Editing a minibinder against a grass endonuclease/exonuclease/phosphatase domain protein

Our target is an endonuclease/exonuclease/phosphatase domain-containing protein from the Pooideae grasses: GTKTISYGCVGGDFNEVLHAWEKEGGVPRSQRCLDNFKEAFEYCELGDLGFAGDAFMWRNNSHTAEKYIKERLDHVVATQGWCARFPAYRVVNGDPRHSDHRPIIIDTAGAAAVRRN

We start from this 73-residue minibinder: PPPKIRERTVDGETLTGTLSEDELRRAAEDGNAEMSLKMGNMTITQILRNVSKEELLEMFDAGIDFYRKIMNQ

Modelled complex:
């Protein structure tokens, strides 16, 4: 049998978005780009764990509406085995306005799981 | 010299992760740990709670491997 279901969780800046609404401003991602990113996670058997807090962990500093951009570039993904072991997981996005690199808090005994639909 | 328990590098300087004795000790003692990955000039930090030492080691290795797999798509 396959012993490749591991307890894996990875978070960070993947510089891509999963859905069109995760980028506001600038040039929209093509549907092909969105699908490729989603399929990469699916191929690796990783699921997006969602988040609590501000979705847009990156913003430019433009004062012009046509140049203002914000994106959800930071994601936390995990294997099904990880989720089964930590069913009360909670992912919290830090406030991006304080630094270039805000931590992502992954609480394996959080009060409630992040809702995913 | 700073003690390092585990260090991995992918594609030279593209992805580097480290895990120290202090982080393993904190996980063993109070379940709190911090893992850092470096991608180019960025450092990405994960703060983990309620993890064991063994789980921290598994997550460190798995995270590097999954990140490599994702980037090779």
């Amino acid at each position: 049998g396959t012993k490749t279901i591991s307890y894996g969780c990875v978070g960070g800046d993947f510089n891509e978005v999963l859905h069109a609404w995760e980028k506001e401003g600038g040039v929209p991602r093509s549907q092909r780009c969105l699908d490729n990113f989603k399929e990469a996670f699916e191929y690796c058997e990783l699921g997006d764990l969602g988040f609590a807090g501000d979705a847009f962990m990156w913003r430019n500093n433009s004062h012009t509406a046509e140049k203002y951009i914000k994106e959800r570039l930071d994601h936390v993904v995990a294997t099904q085995g990880w989720c089964a072991r930590f069913p009360a997981y909670r992912v919290v996005n830090g406030d991006p306005r304080h630094s270039d690199h805000r931590p992502i808090i992954i609480d394996t005994a959080g009060a409630a799981a992040v809702r995913r639909n | 010299p700073p003690p390092k328990i585990r260090e991995r590098t992918v594609d030279g300087e593209t992805l580097t992760g480290t895990l120290s004795e202090d982080e393993l000790r904190r996980a063993a003692e109070d379940g709190n740990a911090e893992m850092s990955l470096k991608m180019g000039n960025m450092t990405i930090t994960q703060i983990l709670r309620n993890v064991s030492k063994e789980e921290l080691l598994e997550m460190f290795d798995a995270g590097i491997d999954f990140y490599r797999k994702i980037m090779n798509q």

The site has two parts. The binder's fourth strand pairs with the target strand running from Ile104 to Asp107. Beside it, the binder's second helix covers a largely hydrophobic patch that includes target Val10, Phe14, Phe41 and Leu46. Every structure and outcome here is computed, and nothing is measured at the bench. Each variant edits the best binder so far, which we call the baseline, and is compared with it.

Variant 1 combines Gln46Arg, Tyr67Asn and Lys69Phe, and predicted binding is much weaker. No reliable pose emerges, so we reason from the baseline. There, the binder's Gln46 rests against target Ile106, Tyr67 covers target Val10 and Phe14, and Lys69 only grazes target Cys44. A small, polar asparagine may leave that hydrophobic pair poorly covered.

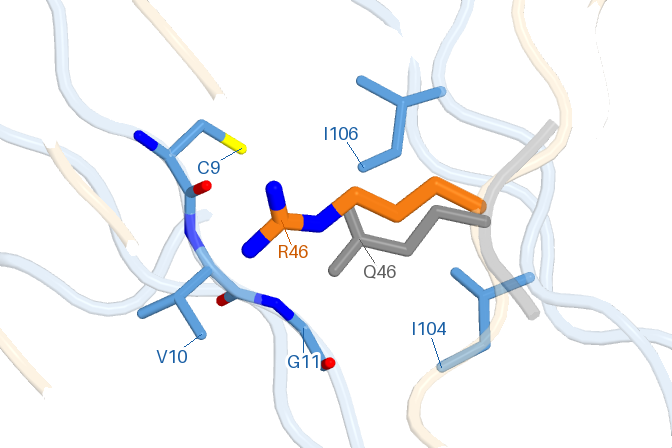
Gln46Arg laid onto the baseline pose near target Ile104 and Ile106, with the old side chain gray, the new one orange and target residues blue. Throughout, dashed lines are the polar contacts of just the one model drawn; a bond that most other predictions lack is treated as absent in the text.

Variant 2 makes Gln46Ile, Leu48Asn and Gly63Arg, and predicted affinity decreases. The complex is again uncertain. The binder's Gln46 and Leu48 both lean on target Ile106 in the baseline, and asparagine offers it less nonpolar surface. In the helix, arginine may also crowd target Cys9 and Val10.

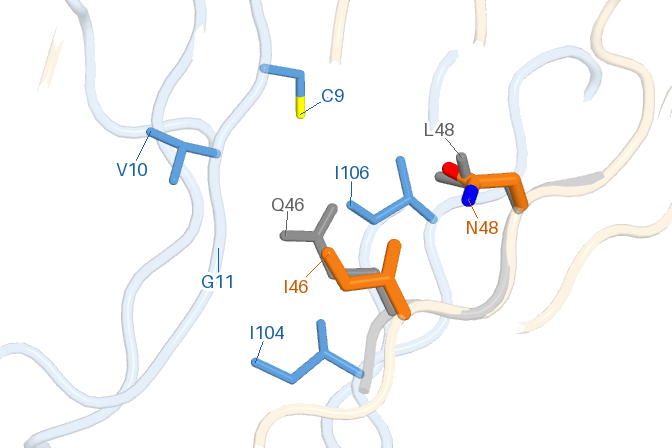
Gln46Ile and Leu48Asn laid onto the baseline pose near target Val10 and Ile106.

Variant 3, with Ile44Gln, Phe66Lys and Lys69Phe, is far less likely to bind, by the model, which finds no convincing pose. In the baseline, the binder's Ile44 lies over target Gly12 and Asp13, and Phe66 sits against target Gly8, Leu46 and Thr79. Putting a charge where that ring sits is plausibly costly.

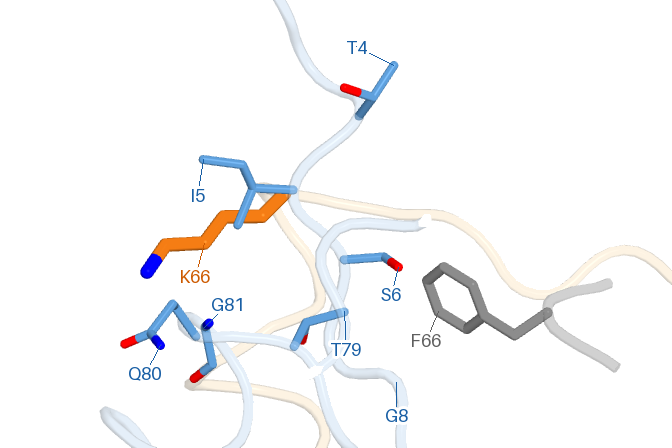
Phe66Lys laid onto the baseline pose near target Gly8 and Thr79.

Variant 4 brings Gln46Glu, Asn50Phe and Phe66Val, which together are expected to hurt badly. Without a dependable pose, we can only infer why. Valine is hydrophobic but may be too short to replace the ring against target Leu46. The other edits put a charge beside target Ile106 and a bulky group beside target Ala109.

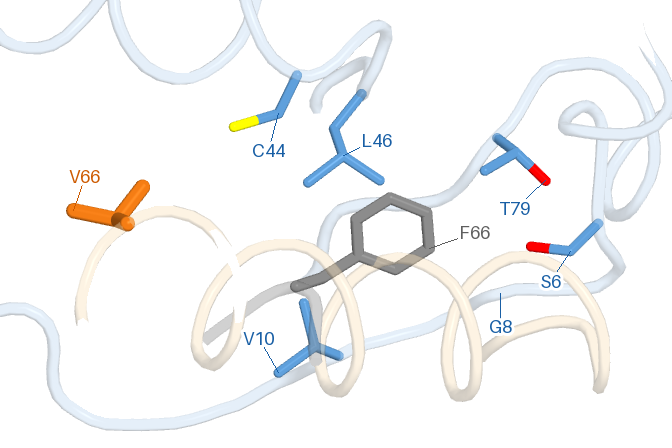
Phe66Val laid onto the baseline pose near target Gly8, Leu46 and Thr79.

Variant 5 pairs Ile44Leu with Phe66Asn, and predicted affinity falls sharply. The binder has no clear placement. Leucine is a conservative change beside target Gly12, whereas asparagine gives up both size and hydrophobicity beside target Leu46. Suspicion falls on position 66, though this pair cannot prove it.

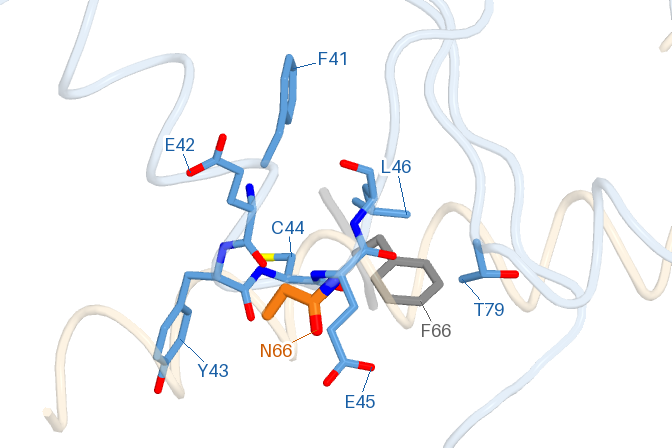
Phe66Asn laid onto the baseline pose near target Phe41, Leu46 and Thr79.

Variant 6 tries Gln46Ala, Ile47Thr and Met59Phe, and predicted binding is weaker, with the pose in doubt. The strand edits trim binder side chains that touch target Ile106 and Ile105, which may loosen the pairing. Meanwhile, a rigid ring replaces the flexible methionine against target Trp82.

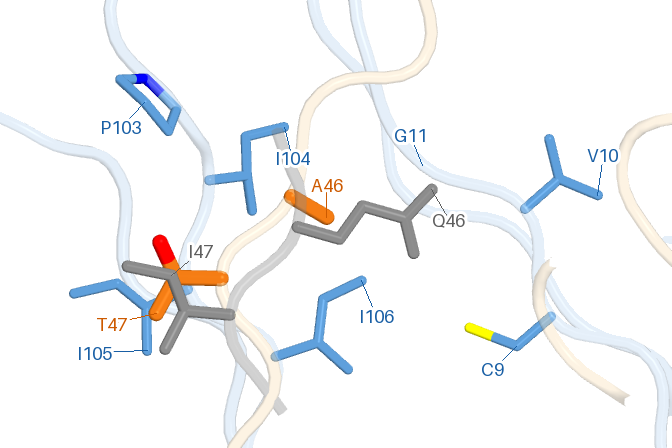
Ile47Thr and Gln46Ala near target Ile104, Ile105 and Ile106.

Variant 7 introduces Arg49Pro, Ala62Val and Lys69Glu, and the model finds it less likely to bind. No trustworthy pose results. In the baseline, the binder's Arg49 forms a salt bridge with target Asp107 and a backbone hydrogen bond to target Thr108. Proline has neither the charge nor a backbone NH, making it the likeliest cause, since the other positions only brush the target.

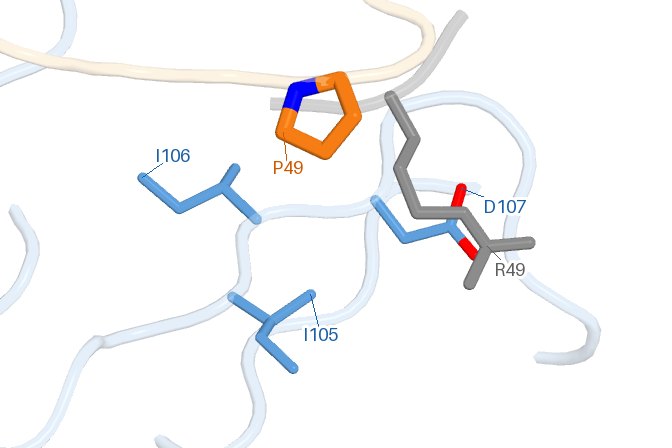
Arg49Pro laid onto the baseline pose near target Ile106 and Asp107.

Variant 8 combines Thr45Ile and Tyr67Met, and predicted binding is much stronger. The binder's Thr45 offered a backbone hydrogen bond to target Ile104. Isoleucine keeps it, extends the pairing to target Ile106, and nestles against target Pro103 and Ile105, as suits a nonpolar, strand-favoring residue. Methionine retains tyrosine's contacts with target Val10 and Phe14 and adds Gly11. Elsewhere, the binder's Met39 now reaches target Asp13 and Phe14. We cannot divide the credit, and both edits enter the baseline.

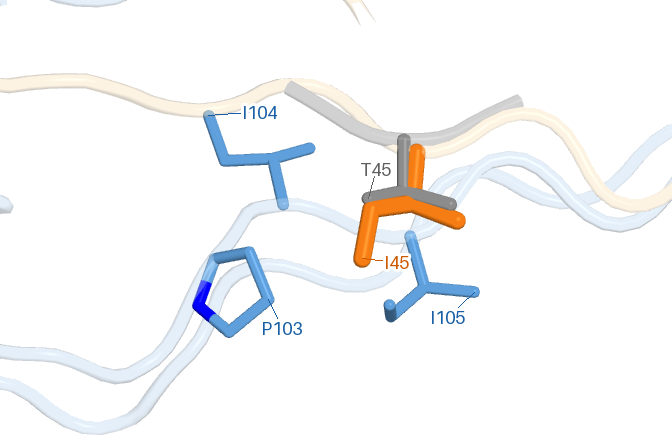
Thr45Ile beside target Pro103, Ile104 and Ile105, with the old binder laid onto the new pose.

Variant 9 makes Leu48Arg and Asn50Met, and predicted affinity drops steeply. The model cannot settle on a pose. In our new baseline, the binder's Leu48 skims target Phe86 and Thr108, while Asn50 has a backbone hydrogen bond with target Arg85. Another positive charge near that arginine could be unfavorable.

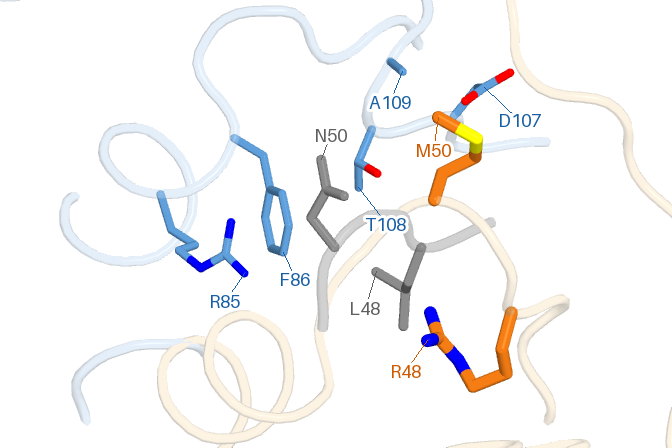
Leu48Arg and Asn50Met laid onto the baseline pose near target Arg85, Phe86 and Thr108.

Variant 10 carries Arg49Gln, Phe66Trp and Lys69Glu, a set expected to hurt considerably. Glutamine keeps the backbone bond to target Thr108 but loses the salt bridge with Asp107. Tryptophan stays against target Gly8 and Leu46, trading Thr79 for Ile5 and Val10. Glutamate gives up lysine's contacts with target Tyr43 and Cys44. Any of these changes could contribute.

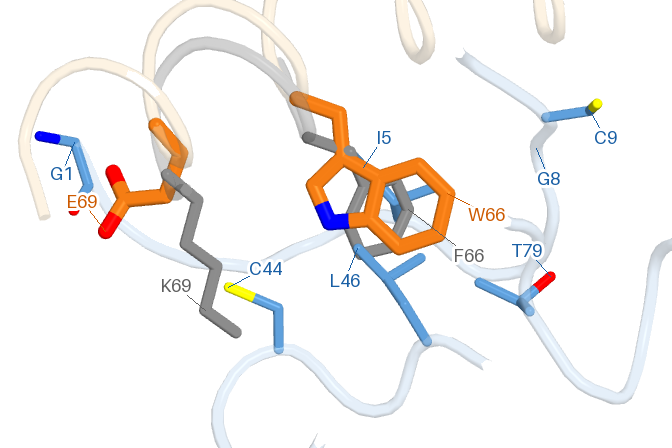
Phe66Trp and Lys69Glu near target Ile5, Gly8, Cys44 and Leu46.

Variant 11 has Thr43Arg, Phe66Glu and Ile70Tyr, and predicted binding is far weaker, with no credible pose. In the baseline, the binder's Thr43 pairs with the backbone of target Ile104, and Ile70 fits among target Phe14, Phe41, Cys44 and Leu46. Tyrosine may overfill that space, while glutamate brings a charge to the same hydrophobic patch.

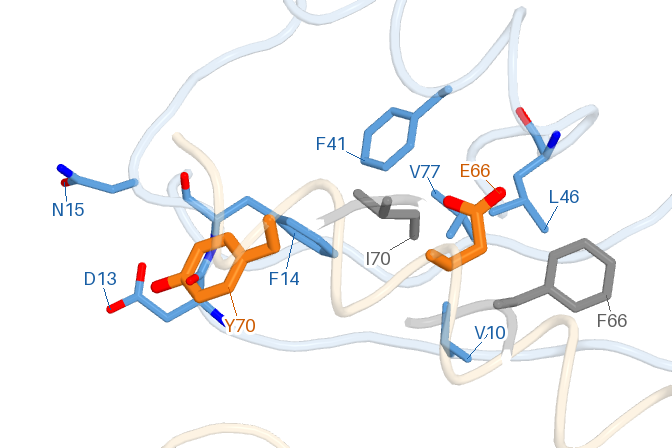
Ile70Tyr and Phe66Glu laid onto the baseline pose near target Phe14, Phe41 and Leu46.

Variant 12 combines Met59Gln, Arg68Glu and Lys69Arg, and predicted affinity increases. The binder's Met59 touched target Tyr7 and Phe86. Glutamine leaves Phe86 but stays against Tyr7 and hydrogen bonds to its backbone, a plausible source of the gain. Position 68 has no lasting contact either way, and arginine only grazes target Cys44, touching less than lysine did. All three edits join the baseline.

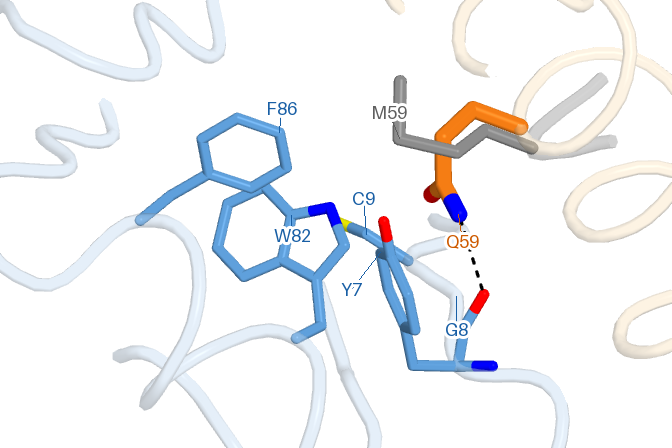
Met59Gln near target Tyr7, Trp82 and Phe86.

Variant 13 makes Lys38Arg, Ile44Thr and Gly63Ile, and predicted binding is essentially unchanged. Threonine keeps isoleucine's contacts with target Gly11 and Ile104 but loses Gly12 and Ile106. The binder's position 38 remains clear of the target, and position 63 still only brushes target Cys9 and Val10. The baseline stands.

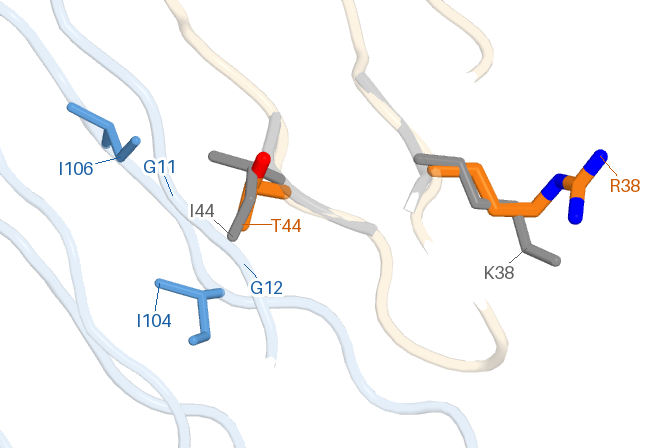
Ile44Thr and Lys38Arg, with target Gly11, Gly12, Ile104 and Ile106.

Variant 14 takes Asp11Asn, Glu23Ser and Ile44Thr, and together they are expected to help. Threonine makes the same contacts as in variant 13, and the binder's Gln46 regains a contact with target Cys9. The other edits remove negative charges away from the interface. The contacts do not really explain the gain, and threonine alone cannot claim it. This becomes the baseline.

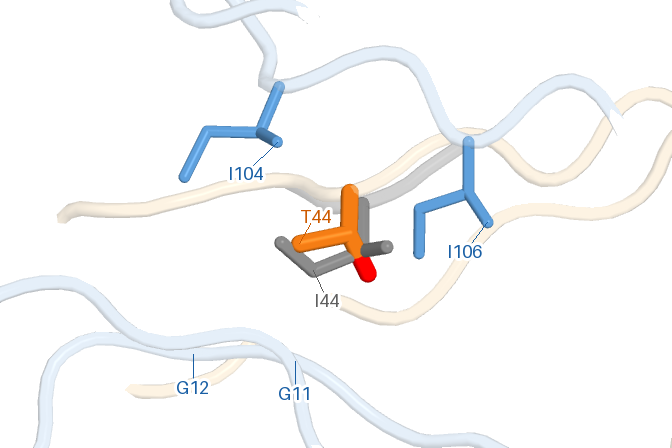
Ile44Thr near target Gly11, Gly12, Ile104 and Ile106.

Variant 15, with Met39Val, Thr44Trp and Arg49Lys, is much less likely to bind, by the model. The pose shifts. Valine loses methionine's contact with target Asp13, and tryptophan leaves target Ile104 to lie along Gly11 to Asp13, hydrogen bonding to the Gly11 backbone. Lysine touches target Asp107 without forming the salt bridge. The binder's Thr43 also loses its pairing with target Ile104, so the new contacts seem to come at the expense of the old fit.

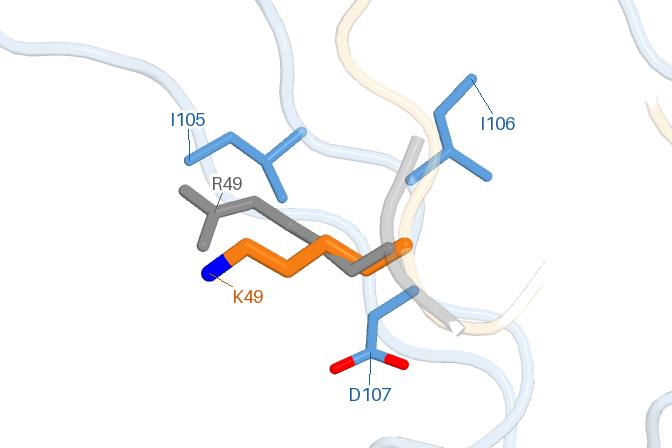
Arg49Lys near target Ile105, Ile106 and Asp107, with the old binder laid onto the new pose.

Variant 16 pairs Arg69Leu with Gln73Glu, and predicted affinity decreases greatly. The binder's terminal Gln73 had rested against target Ala40 and Tyr43, with Arg69 just reaching target Cys44. Neither replacement holds a contact. The helix end also becomes more negative near an acidic stretch of the target, which may help explain so large an effect.

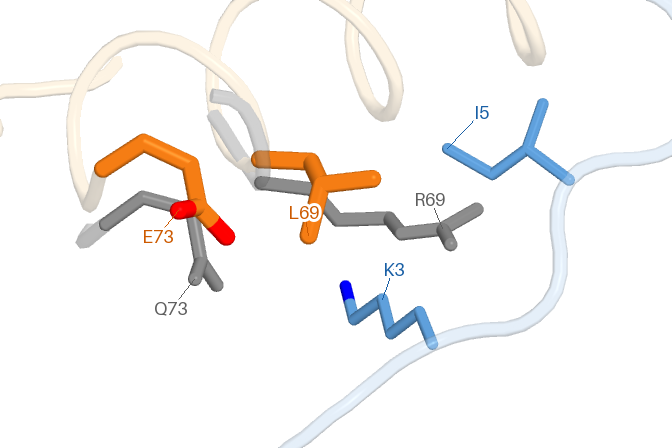
Gln73Glu and Arg69Leu with target Lys3 and Ile5, the old binder laid onto the new pose.

Variant 17 makes Thr44Ile, Ile47Thr and Met67Tyr, and predicted binding is much weaker. Isoleucine at 44 recovers target Gly12 and Ile106. Tyrosine keeps target Val10 and Phe14, swaps Gly11 for Gly12, and hydrogen bonds to the Asp13 backbone. Threonine at 47 preserves the strand pairing but loses target Ile105, and the binder's Gln46 loses its hold on target Cys9. Those losses may outweigh the gains, though no edit is isolated.

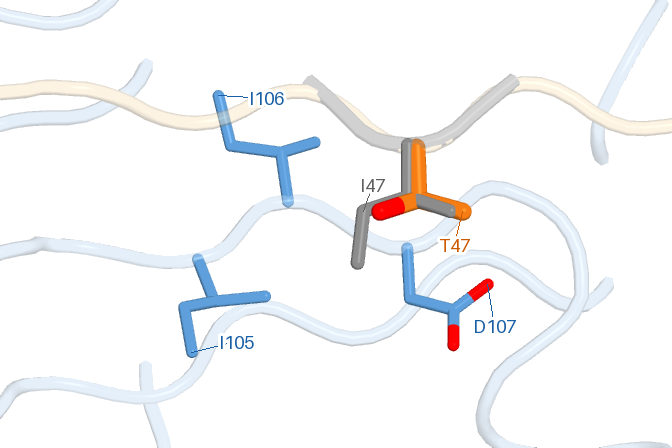
Ile47Thr near target Ile105, Ile106 and Asp107.

The best design overall is variant 14, with a confidently modelled interface and much stronger predicted binding than the start. It carries Asp11Asn, Glu23Ser, Ile44Thr, Thr45Ile, Met59Gln, Tyr67Met, Arg68Glu and Lys69Arg.

Its sequence is: PPPKIRERTVNGETLTGTLSEDSLRRAAEDGNAEMSLKMGNMTTIQILRNVSKEELLEQFDAGIDFMERIMNQ

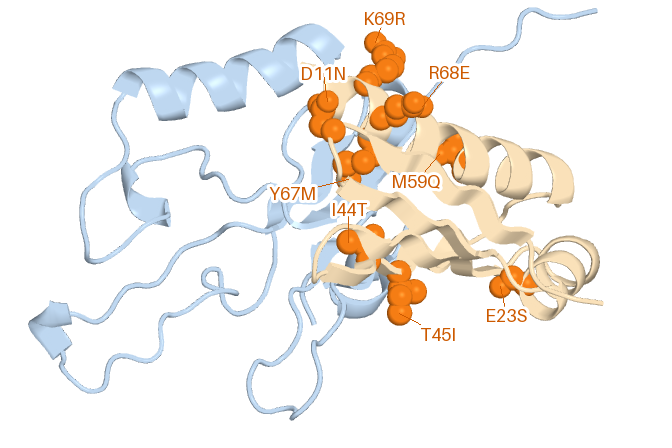
The final complex, with the target pale blue, the binder pale orange and side chains that differ from the start as orange spheres.

So what does this target want? The edits always come in groups, so individual preferences are inferences. The predictions favor a binder strand paired with the target backbone from Ile104 to Thr108, with isoleucines at binder positions 45 and 47 covering target Ile105. They favor Arg49 for its salt bridge with target Asp107, Gln46 for its bond to the backbone of target Cys9, and threonine or isoleucine at 44.

On the binder's helix, the predictions favor Phe66, Met67 and Ile70 over the hydrophobic patch, Gln59 to reach the backbone of target Tyr7, and a neutral Gln73 against target Ala40 and Tyr43. Position 69 does best with arginine or lysine. They disfavor replacing Phe66, even with another aromatic, as well as shrinking Ile47, giving up the Arg49 salt bridge, or putting tryptophan at 44 or tyrosine at 70.